# Residue replacements in a minibinder against SecB

The target is the protein-export protein SecB from Morganellaceae.

Target sequence: MEFTITKANVSEIKLEENTSNAKSNITITSFYFVDQKDKKNIKATMETVLLITGTLELSFKYNFFLKFKKEISNSKLNDFMAEINFHRLAYPYIRTYIVNLLNMSGLDMLNTKDLPLTPKF

Starting binder sequence: QLLRFTVTEIDLDSGEVVSVKMTLTKDGDTIYLILEDGERVELTKIAENEYELDGIRFIIHFDDNGNIIEVTAYDEDDNRLFRARFPDEQ

Predicted starting complex, target first:
Amino acid sequence: MEFTITKANVSEIKLEENTSNAKSNITITSFYFVDQKDKKNIKATMETVLLITGTLELSFKYNFFLKFKKEISNSKLNDFMAEINFHRLAYPYIRTYIVNLLNMSGLDMLNTKDLPLTPKF
Amino acid sequence: QLLRFTVTEIDLDSGEVVSVKMTLTKDGDTIYLILEDGERVELTKIAENEYELDGIRFIIHFDDNGNIIEVTAYDEDDNRLFRARFPDEQ
Repeated sequence: MEFTITKANVSEIKLEENTSNAKSNITITSFYFVDQKDKKNIKATMETVLLITGTLELSFKYNFFLKFKKEISNSKLNDFMAEINFHRLAYPYIRTYIVNLLNMSGLDMLNTKDLPLTPKF
Repeated sequence: QLLRFTVTEIDLDSGEVVSVKMTLTKDGDTIYLILEDGERVELTKIAENEYELDGIRFIIHFDDNGNIIEVTAYDEDDNRLFRARFPDEQ
């Protein structure tokens, strides 16, 4: 199924100290919504949490506004977005935002390993 | 209310990726997690806005109509496992 990203933005950014012993990770949680006024339009909200062990936690929402060529029923939306593997498609945007934010915040030295470029979704 | 979402975890040391589909449903005042086999398991309410299942603690916020608008899950060591915030639709 073909689509375009018509706009994207980041919201609800929070950076805080974290003393957790959990392994460093990125978690991405997705929610998808059909625009009832035009059911070819989908909002994808990708809530992201970066945890760096014993150091920090960064959270934000990456919002994607998608235009599809065909209408998508709300009942099939989650399965459809999984079929196109939207987490894999969104990841490069999310990774780029994290890297830029940490660099601009003077935290590039905390990026002890490069975030994976091509994780196996 | 029925909330379906997917959580992906990327381990930064190994590069391993795990994705899990989750379904939460609210039936009256009771909140259930629906397992992959279709079984509903009730979350135990332990405080205002706080629920528990199998050592996982859920902080759940509601709008004025009683709809779930945010779920945050923590493990036993208070590590945040995920956060799911549902956008307000205007």

All structures here were modeled, so every effect on binding is a prediction, not a measurement.

## Step 1: N79F+R80G+F86I+P87I

The predicted effect of N79F+R80G+F86I+P87I was weaker binding than with the starting design, our first reference. In that design, binder N79 hydrogen-bonded to target S20, R80 formed a salt bridge with target E57, and F86 and P87 lay against target F33. The variant could not be placed reliably on the target, so the damage could not be traced to any one replacement.

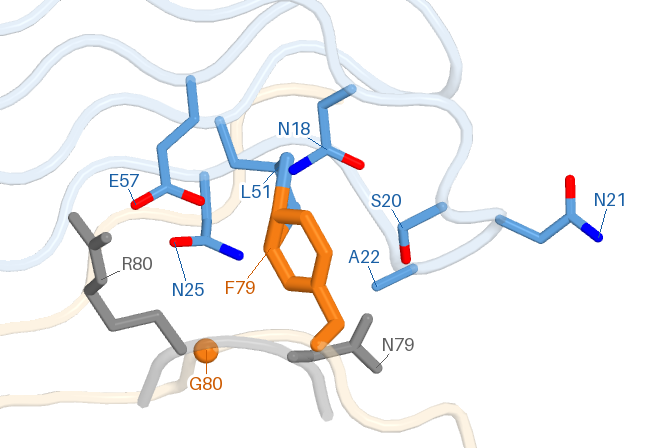
N79F and R80G near target S20, A22 and E57, with old side chains in gray, new ones in orange and target residues in blue. The close-ups each come from a single predicted structure, whose polar contacts are dashed; a bond that most other predictions lack is treated as absent in the text.

## Step 2: F5W+T6E+V17M+A84V

The F5W+T6E+V17M+A84V mutant was predicted to bind about as avidly as the reference, which stayed in place. Binder W5 kept target T29 but lost F31, while V84 reached both. E6 preserved the backbone hydrogen bond to target S30, and M17 stayed against target P119 and F121 while releasing K120. The small gains and losses may have canceled.

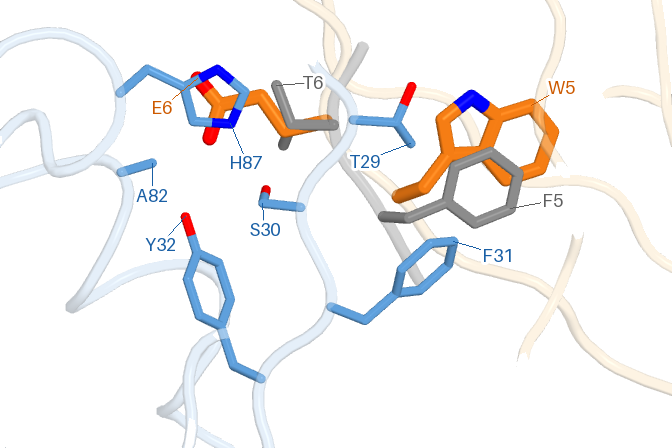
T6E and F5W beside target T29, S30, F31 and H87.

## Step 3: R83E+R85I

Our calculations indicated that R83E+R85I was roughly neutral toward complex formation, and it was not kept. Both binder arginines had formed salt bridges with target E47. E83 instead put a negative charge near target E12 and E47, and I85 made little contact. Removing R85 also took a positive charge away from target K61, which may have offset those costs.

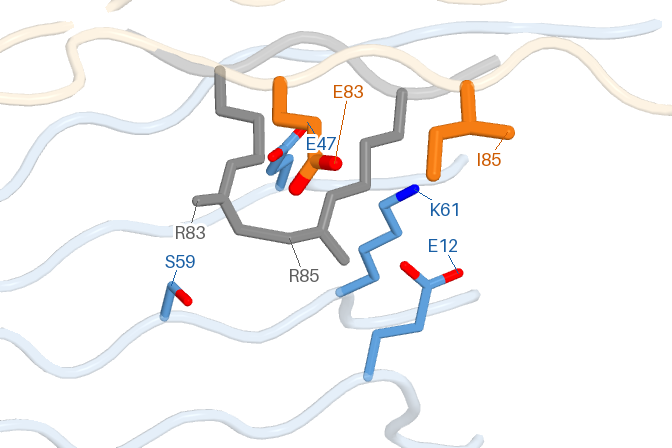
R85I and R83E facing target E12, E47 and K61.

## Step 4: E9K

Modeling suggested that, upon E9K, the binder gained affinity, and this became the reference. Binder E9 had hydrogen-bonded to target N25 and rested against N25 and T27, whereas K9 only leaned on N25. These contacts did not explain the gain, though the glutamate's hydrogen bond was evidently dispensable.

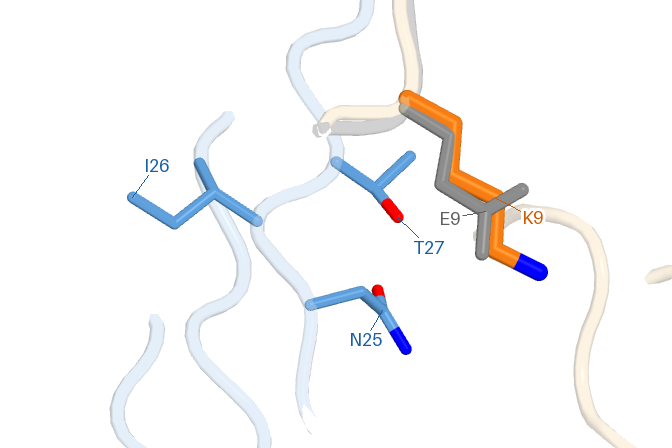
E9K beside target N25, I26 and T27.

## Step 5: T8S

After T8S, the predicted affinity was about the same, so T8 stayed. Binder S8 retained the backbone pairing with target I28 and the hydrogen bond to target H87, but lost contact with target F121. Serine keeps threonine's hydroxyl and lacks its methyl, so the methyl apparently contributed little.

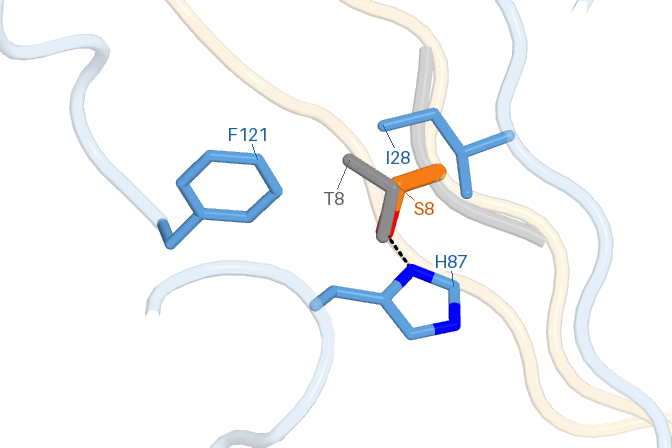
T8S among target I28, H87 and F121.

## Step 6: N79P

The thing to know about N79P was that it left the modeled interaction essentially alone. Binder N79, in a loop, sat against target A22, and proline did likewise. The amide seemed unnecessary here, and the reference did not change.

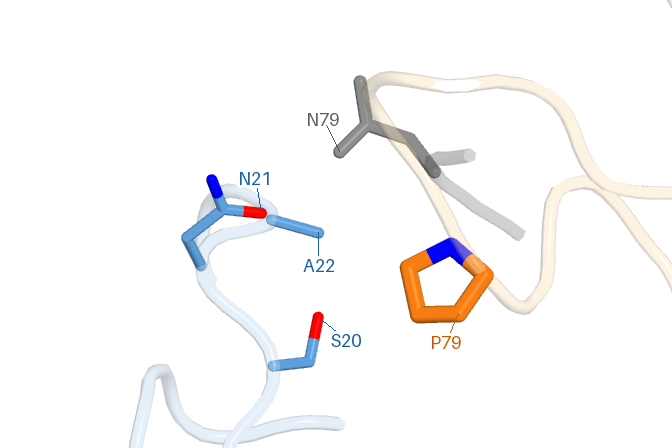
N79P next to target S20, N21 and A22.

## Step 7: V7E+V17Q

The expected effect of V7E+V17Q was much weaker binding, and the pair was dropped. Binder V7 had rested on target T29, and V17 on target K120 and F121. E7 added a hydrogen bond to T29, and Q17 bonded to the K120 backbone but left F121. Binder I10 also lost target Y91. The new bonds may not have repaid the cost of stripping water from polar groups where valines had been, though neither replacement was tested alone.

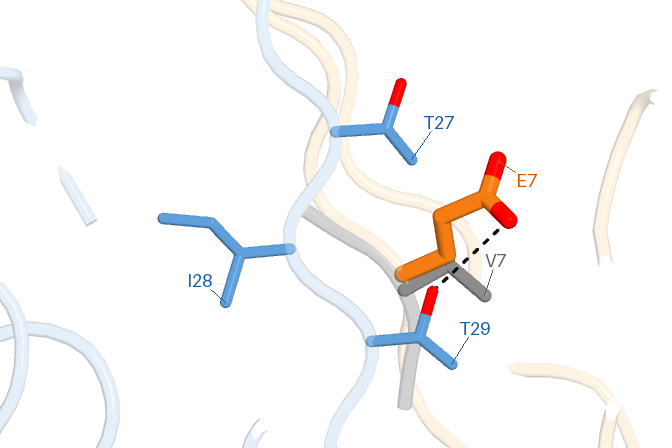
V7E over target T27, I28 and T29.

## Step 8: I10V

The I10V mutant was expected to bind less avidly than the reference and was set aside. Binder V10 kept the backbone hydrogen bond to target I26, but touched target P119 instead of Y91. Valine is one carbon smaller than isoleucine, so it probably filled this hydrophobic site less well.

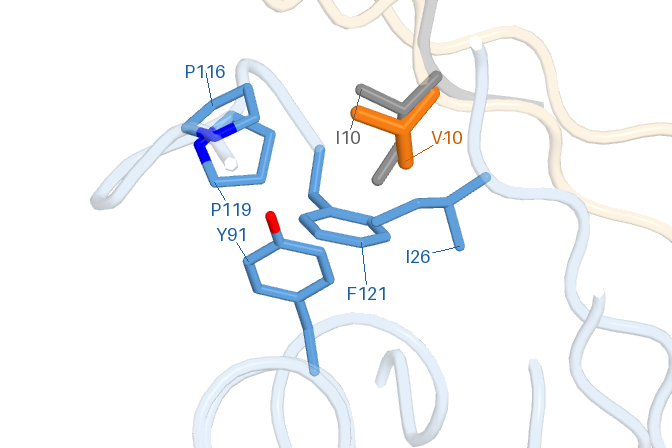
I10V among target I26, Y91, P116, P119 and F121.

## Step 9: T6I

Our calculations indicated that T6I neither favored nor disfavored complex formation, so T6 remained. Binder I6 gave up threonine's hydrogen bond to target N78 and gained a nonpolar contact with target A82. Its backbone bond to target S30 and its contact with H87 persisted, as they had with glutamate, suggesting that the backbone mattered more than the side chain.

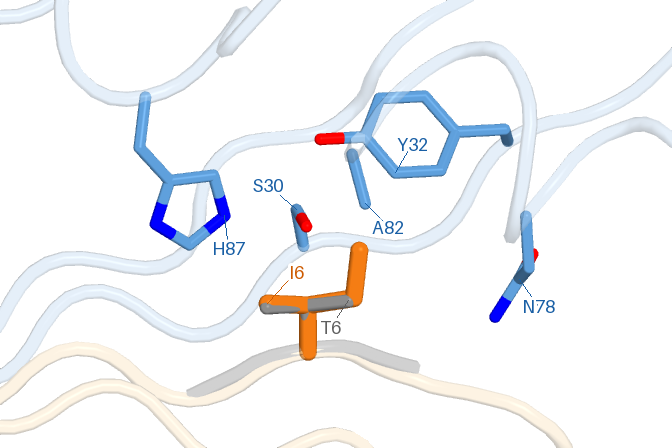
T6I near target S30, N78, A82 and H87.

## Step 10: R4H+K9F+R85S+F86W

Modeling suggested that, upon R4H+K9F+R85S+F86W, the binder gained affinity, and all four entered the reference. Binder F9 covered target T27 as well as N25, as a flat ring can on a strand's surface. S85 traded arginine's salt bridge with target E47 for hydrogen bonds to both E47 and K61, plausibly a better match for neighbors of opposite charge. H4 and W86 kept their predecessors' contacts with target N78 and F31, respectively. The credit could not be divided among them.

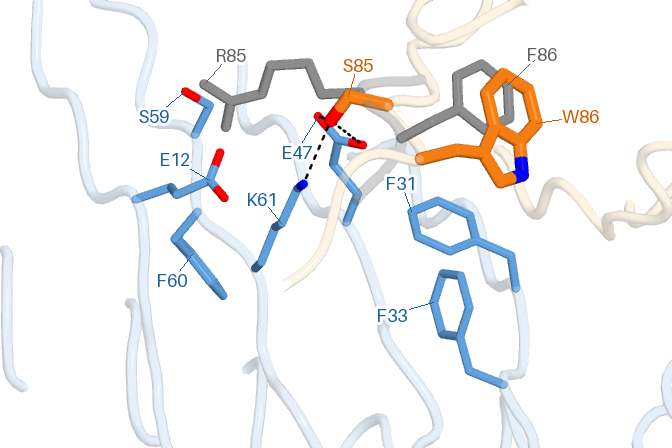
R85S and F86W near target F31, E47 and K61.

## Step 11: I10L+L12V+D13L+N79Q

After I10L+L12V+D13L+N79Q, the computed affinity was far lower, and the set was discarded. Binder L10 kept isoleucine's partners and added target P119, while Q79 stayed at target A22. L13 lost aspartate's faint contact with target K23 and S24. V12 touched the same residues as leucine but no longer made the backbone hydrogen bond to target S24. Fraying at this end of the strand pairing was one possible cause.

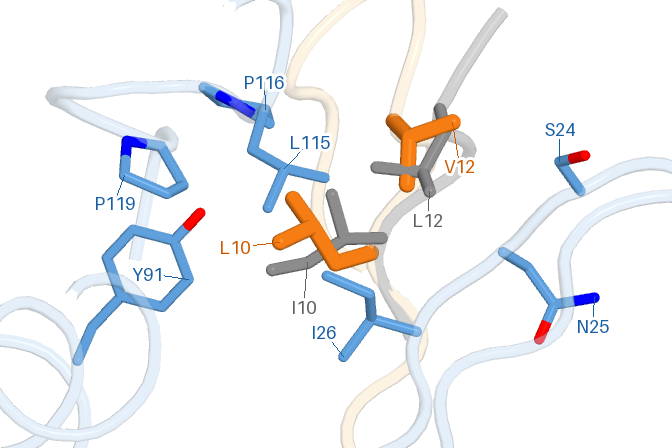
L12V and I10L near target S24, I26, Y91 and L115.

## Step 12: F5L+F9L+F82A+D88H

The thing to know about F5L+F9L+F82A+D88H was that it weakened the predicted interaction, so it was not adopted. Binder L5 still met target T29, and L9 still met target N25 and T27. Position 82 only grazed the target before and after, and 88 made no lasting contact. With the partners so little changed, the loss may have come from smaller side chains covering less surface or supporting the binder's fold less well.

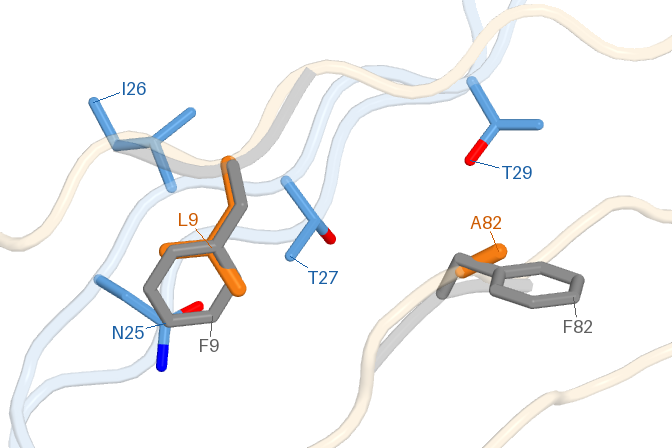
F9L and F82A beside target N25, T27 and T29.

## Step 13: L81M+A84L

The computed effect of L81M+A84L was weaker binding, and the reference stood. Binder M81 gained a backbone hydrogen bond to target T27, and L84 pressed on target T29, which alanine had only brushed. However, binder R83 lost its backbone bond to T29, and S85 lost a bond to target E47. Valine at 84 had been tolerated in step 2, so the longer leucine may have nudged this strand out of place.

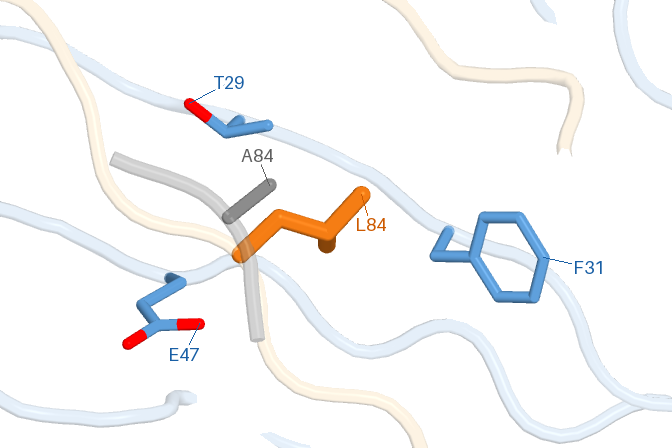
A84L near target T29, F31 and E47.

## Step 14: V7L+V17A

The V7L+V17A mutant was predicted to bind less avidly and went no further. Binder L7 made only glancing contacts where valine had sat firmly on target T29. A17 largely withdrew from target P119, K120 and F121. Either a poorer shape at 7 or lost nonpolar bulk at 17 could have been responsible.

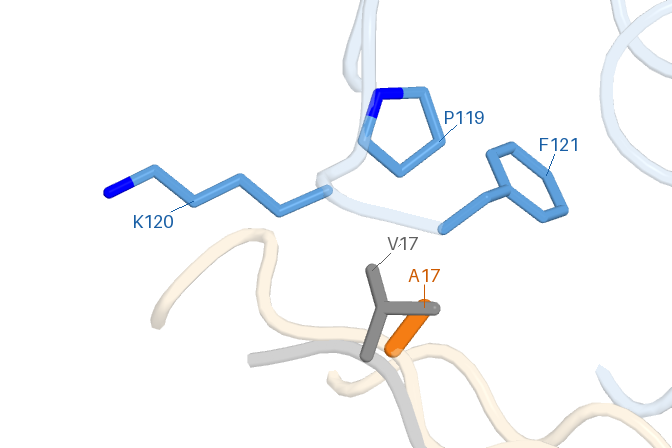
V17A facing target P119, K120 and F121.

## Step 15: D13W+R80N+A84N+D88Y

Our calculations indicated that D13W+R80N+A84N+D88Y strongly disfavored complex formation, and it was rejected. No dependable bound arrangement emerged. In the reference, binder R80 lay on target V49 and paired with E57, while D13, A84 and D88 made little or no contact. R80 had also been replaced in step 1, making it a suspect, but both variants carried other changes.

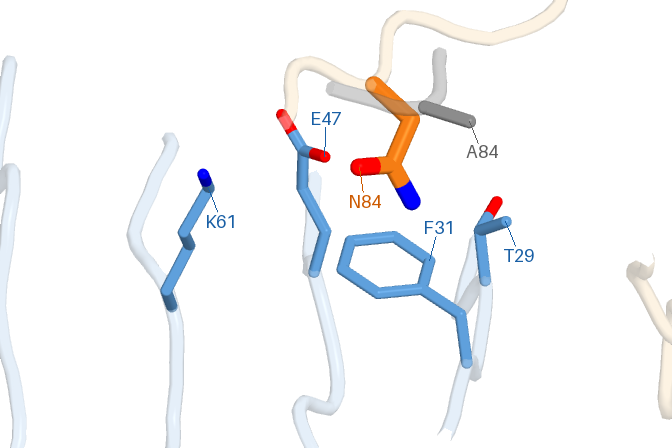
A84N near target T29, F31 and E47, with the variant laid onto the earlier design's pose.

## Step 16: F5Y

Modeling suggested that, upon F5Y, the binder lost a great deal of affinity, so F5 stayed. Binder Y5 kept target T29 and added F31, while binder K21 slipped off target A82. Those changes did not account for so large a drop. Since tryptophan had been tolerated in step 2, a poorly accommodated hydroxyl seemed more plausible than size alone.

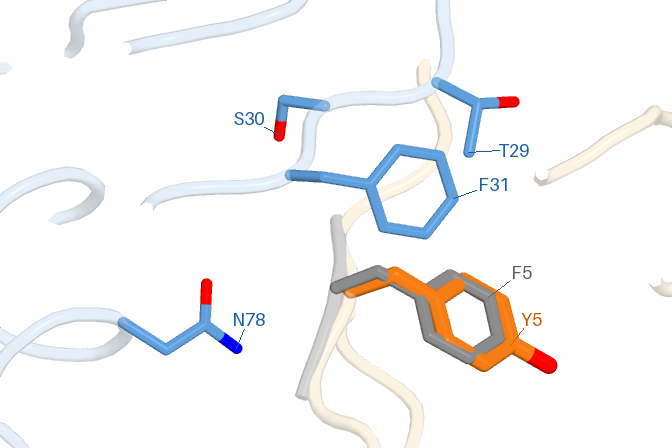
F5Y beside target T29, F31 and N78.

## Step 17: H4R+I10F

After H4R+I10F, the predicted affinity was higher, and the pair became the reference. Restored binder R4 touched target N78 just as histidine had. F10 kept the backbone bond to target I26 and the contacts with I26, Y91 and P116, and extended to I28, P119 and F121. Binder R80 also gained hydrogen bonds to target N25, T27 and the V49 backbone. Fuller occupation of the hydrophobic site would fit the opposite result with I10V, although I10F was not tested alone.

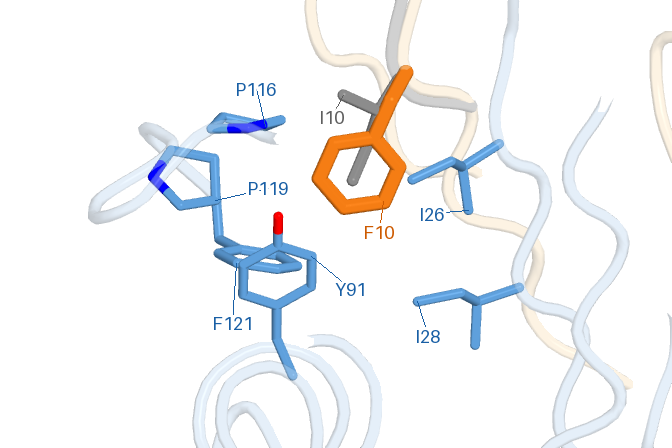
I10F among target I26, I28, Y91, P116, P119 and F121.

## Step 18: R83Q

The thing to know about R83Q was that it weakened the computed interaction, so R83 was retained. Binder Q83 kept the backbone bond to target T29 and the contact with V49, but lost the salt bridge to E47. Binder R80 also lost its new hydrogen bonds. R83E had been tolerated alongside R85I in an earlier design, so the value of this arginine seemed to depend on its surroundings.

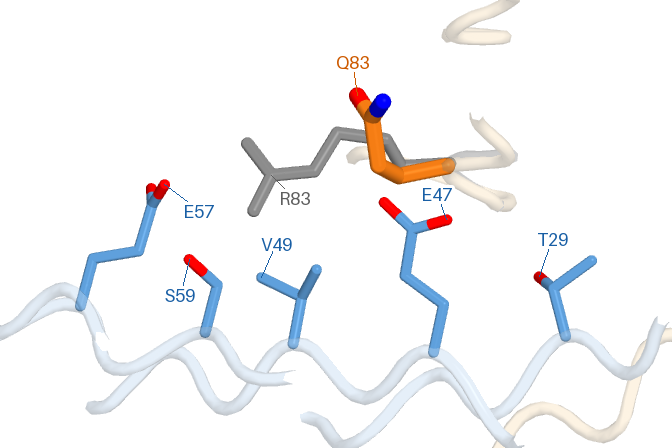
R83Q near target T29, E47 and V49.

## Step 19: V17A+S19T

The predicted effect of V17A+S19T was weaker binding, and neither was carried forward. Binder V17 had only skimmed target P119 and K120, whereas A17 made a backbone hydrogen bond to K120 and touched F121. Position 19 grazed target F121 as either residue. The contacts did not explain the loss, but both variants containing V17A had fared worse.

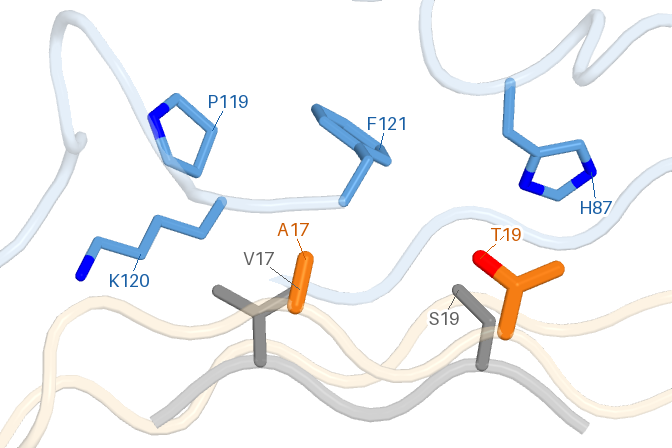
V17A and S19T near target P119, K120 and F121.

## What the target wants from a binder

The best design came from step 17. It differed from the start by E9F+I10F+R85S+F86W and was predicted to bind far better, with a confidently modeled interface.

Final binder sequence: QLLRFTVTFFDLDSGEVVSVKMTLTKDGDTIYLILEDGERVELTKIAENEYELDGIRFIIHFDDNGNIIEVTAYDEDDNRLFRASWPDEQ

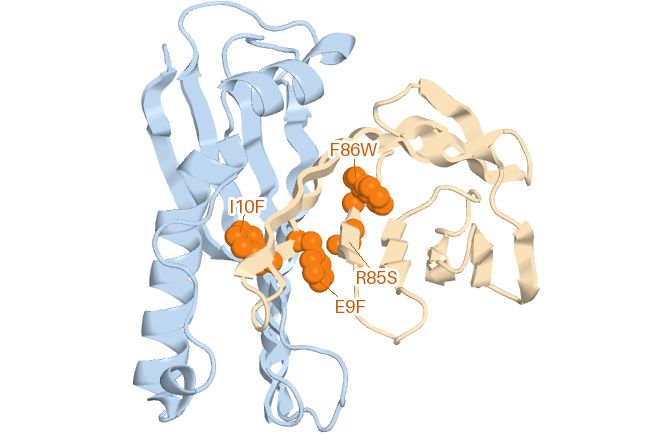
The final complex, with the target in pale blue, the binder in pale orange and side chains that differ from the start as orange spheres.

The predictions favored a binder strand paired with the target's, through backbone bonds from binder 6, 8, 10 and 12 to target S30, I28, I26 and S24. Along it, they favored a large aromatic at 10 in the site around target I26, Y91 and F121, phenylalanine at 5 and 9, valine at 7 and leucine at 12. Position 6 accepted varied side chains, and 8 accepted serine or threonine. On the next strand, 17 did best with a nonpolar residue larger than alanine.

Across the rest of the interface, the models favored arginines at binder 80 and 83 facing target E57 and E47, a small residue at 84, serine at 85 between target E47 and K61, and an aromatic at 86 against target F31.

The clearest changes to avoid, each predicted to hurt on its own, were tyrosine at 5, valine at 10 and glutamine at 83. Polar residues at 7 and 17 and replacement of L12 or R80 also looked risky, though that evidence came only from combined replacements.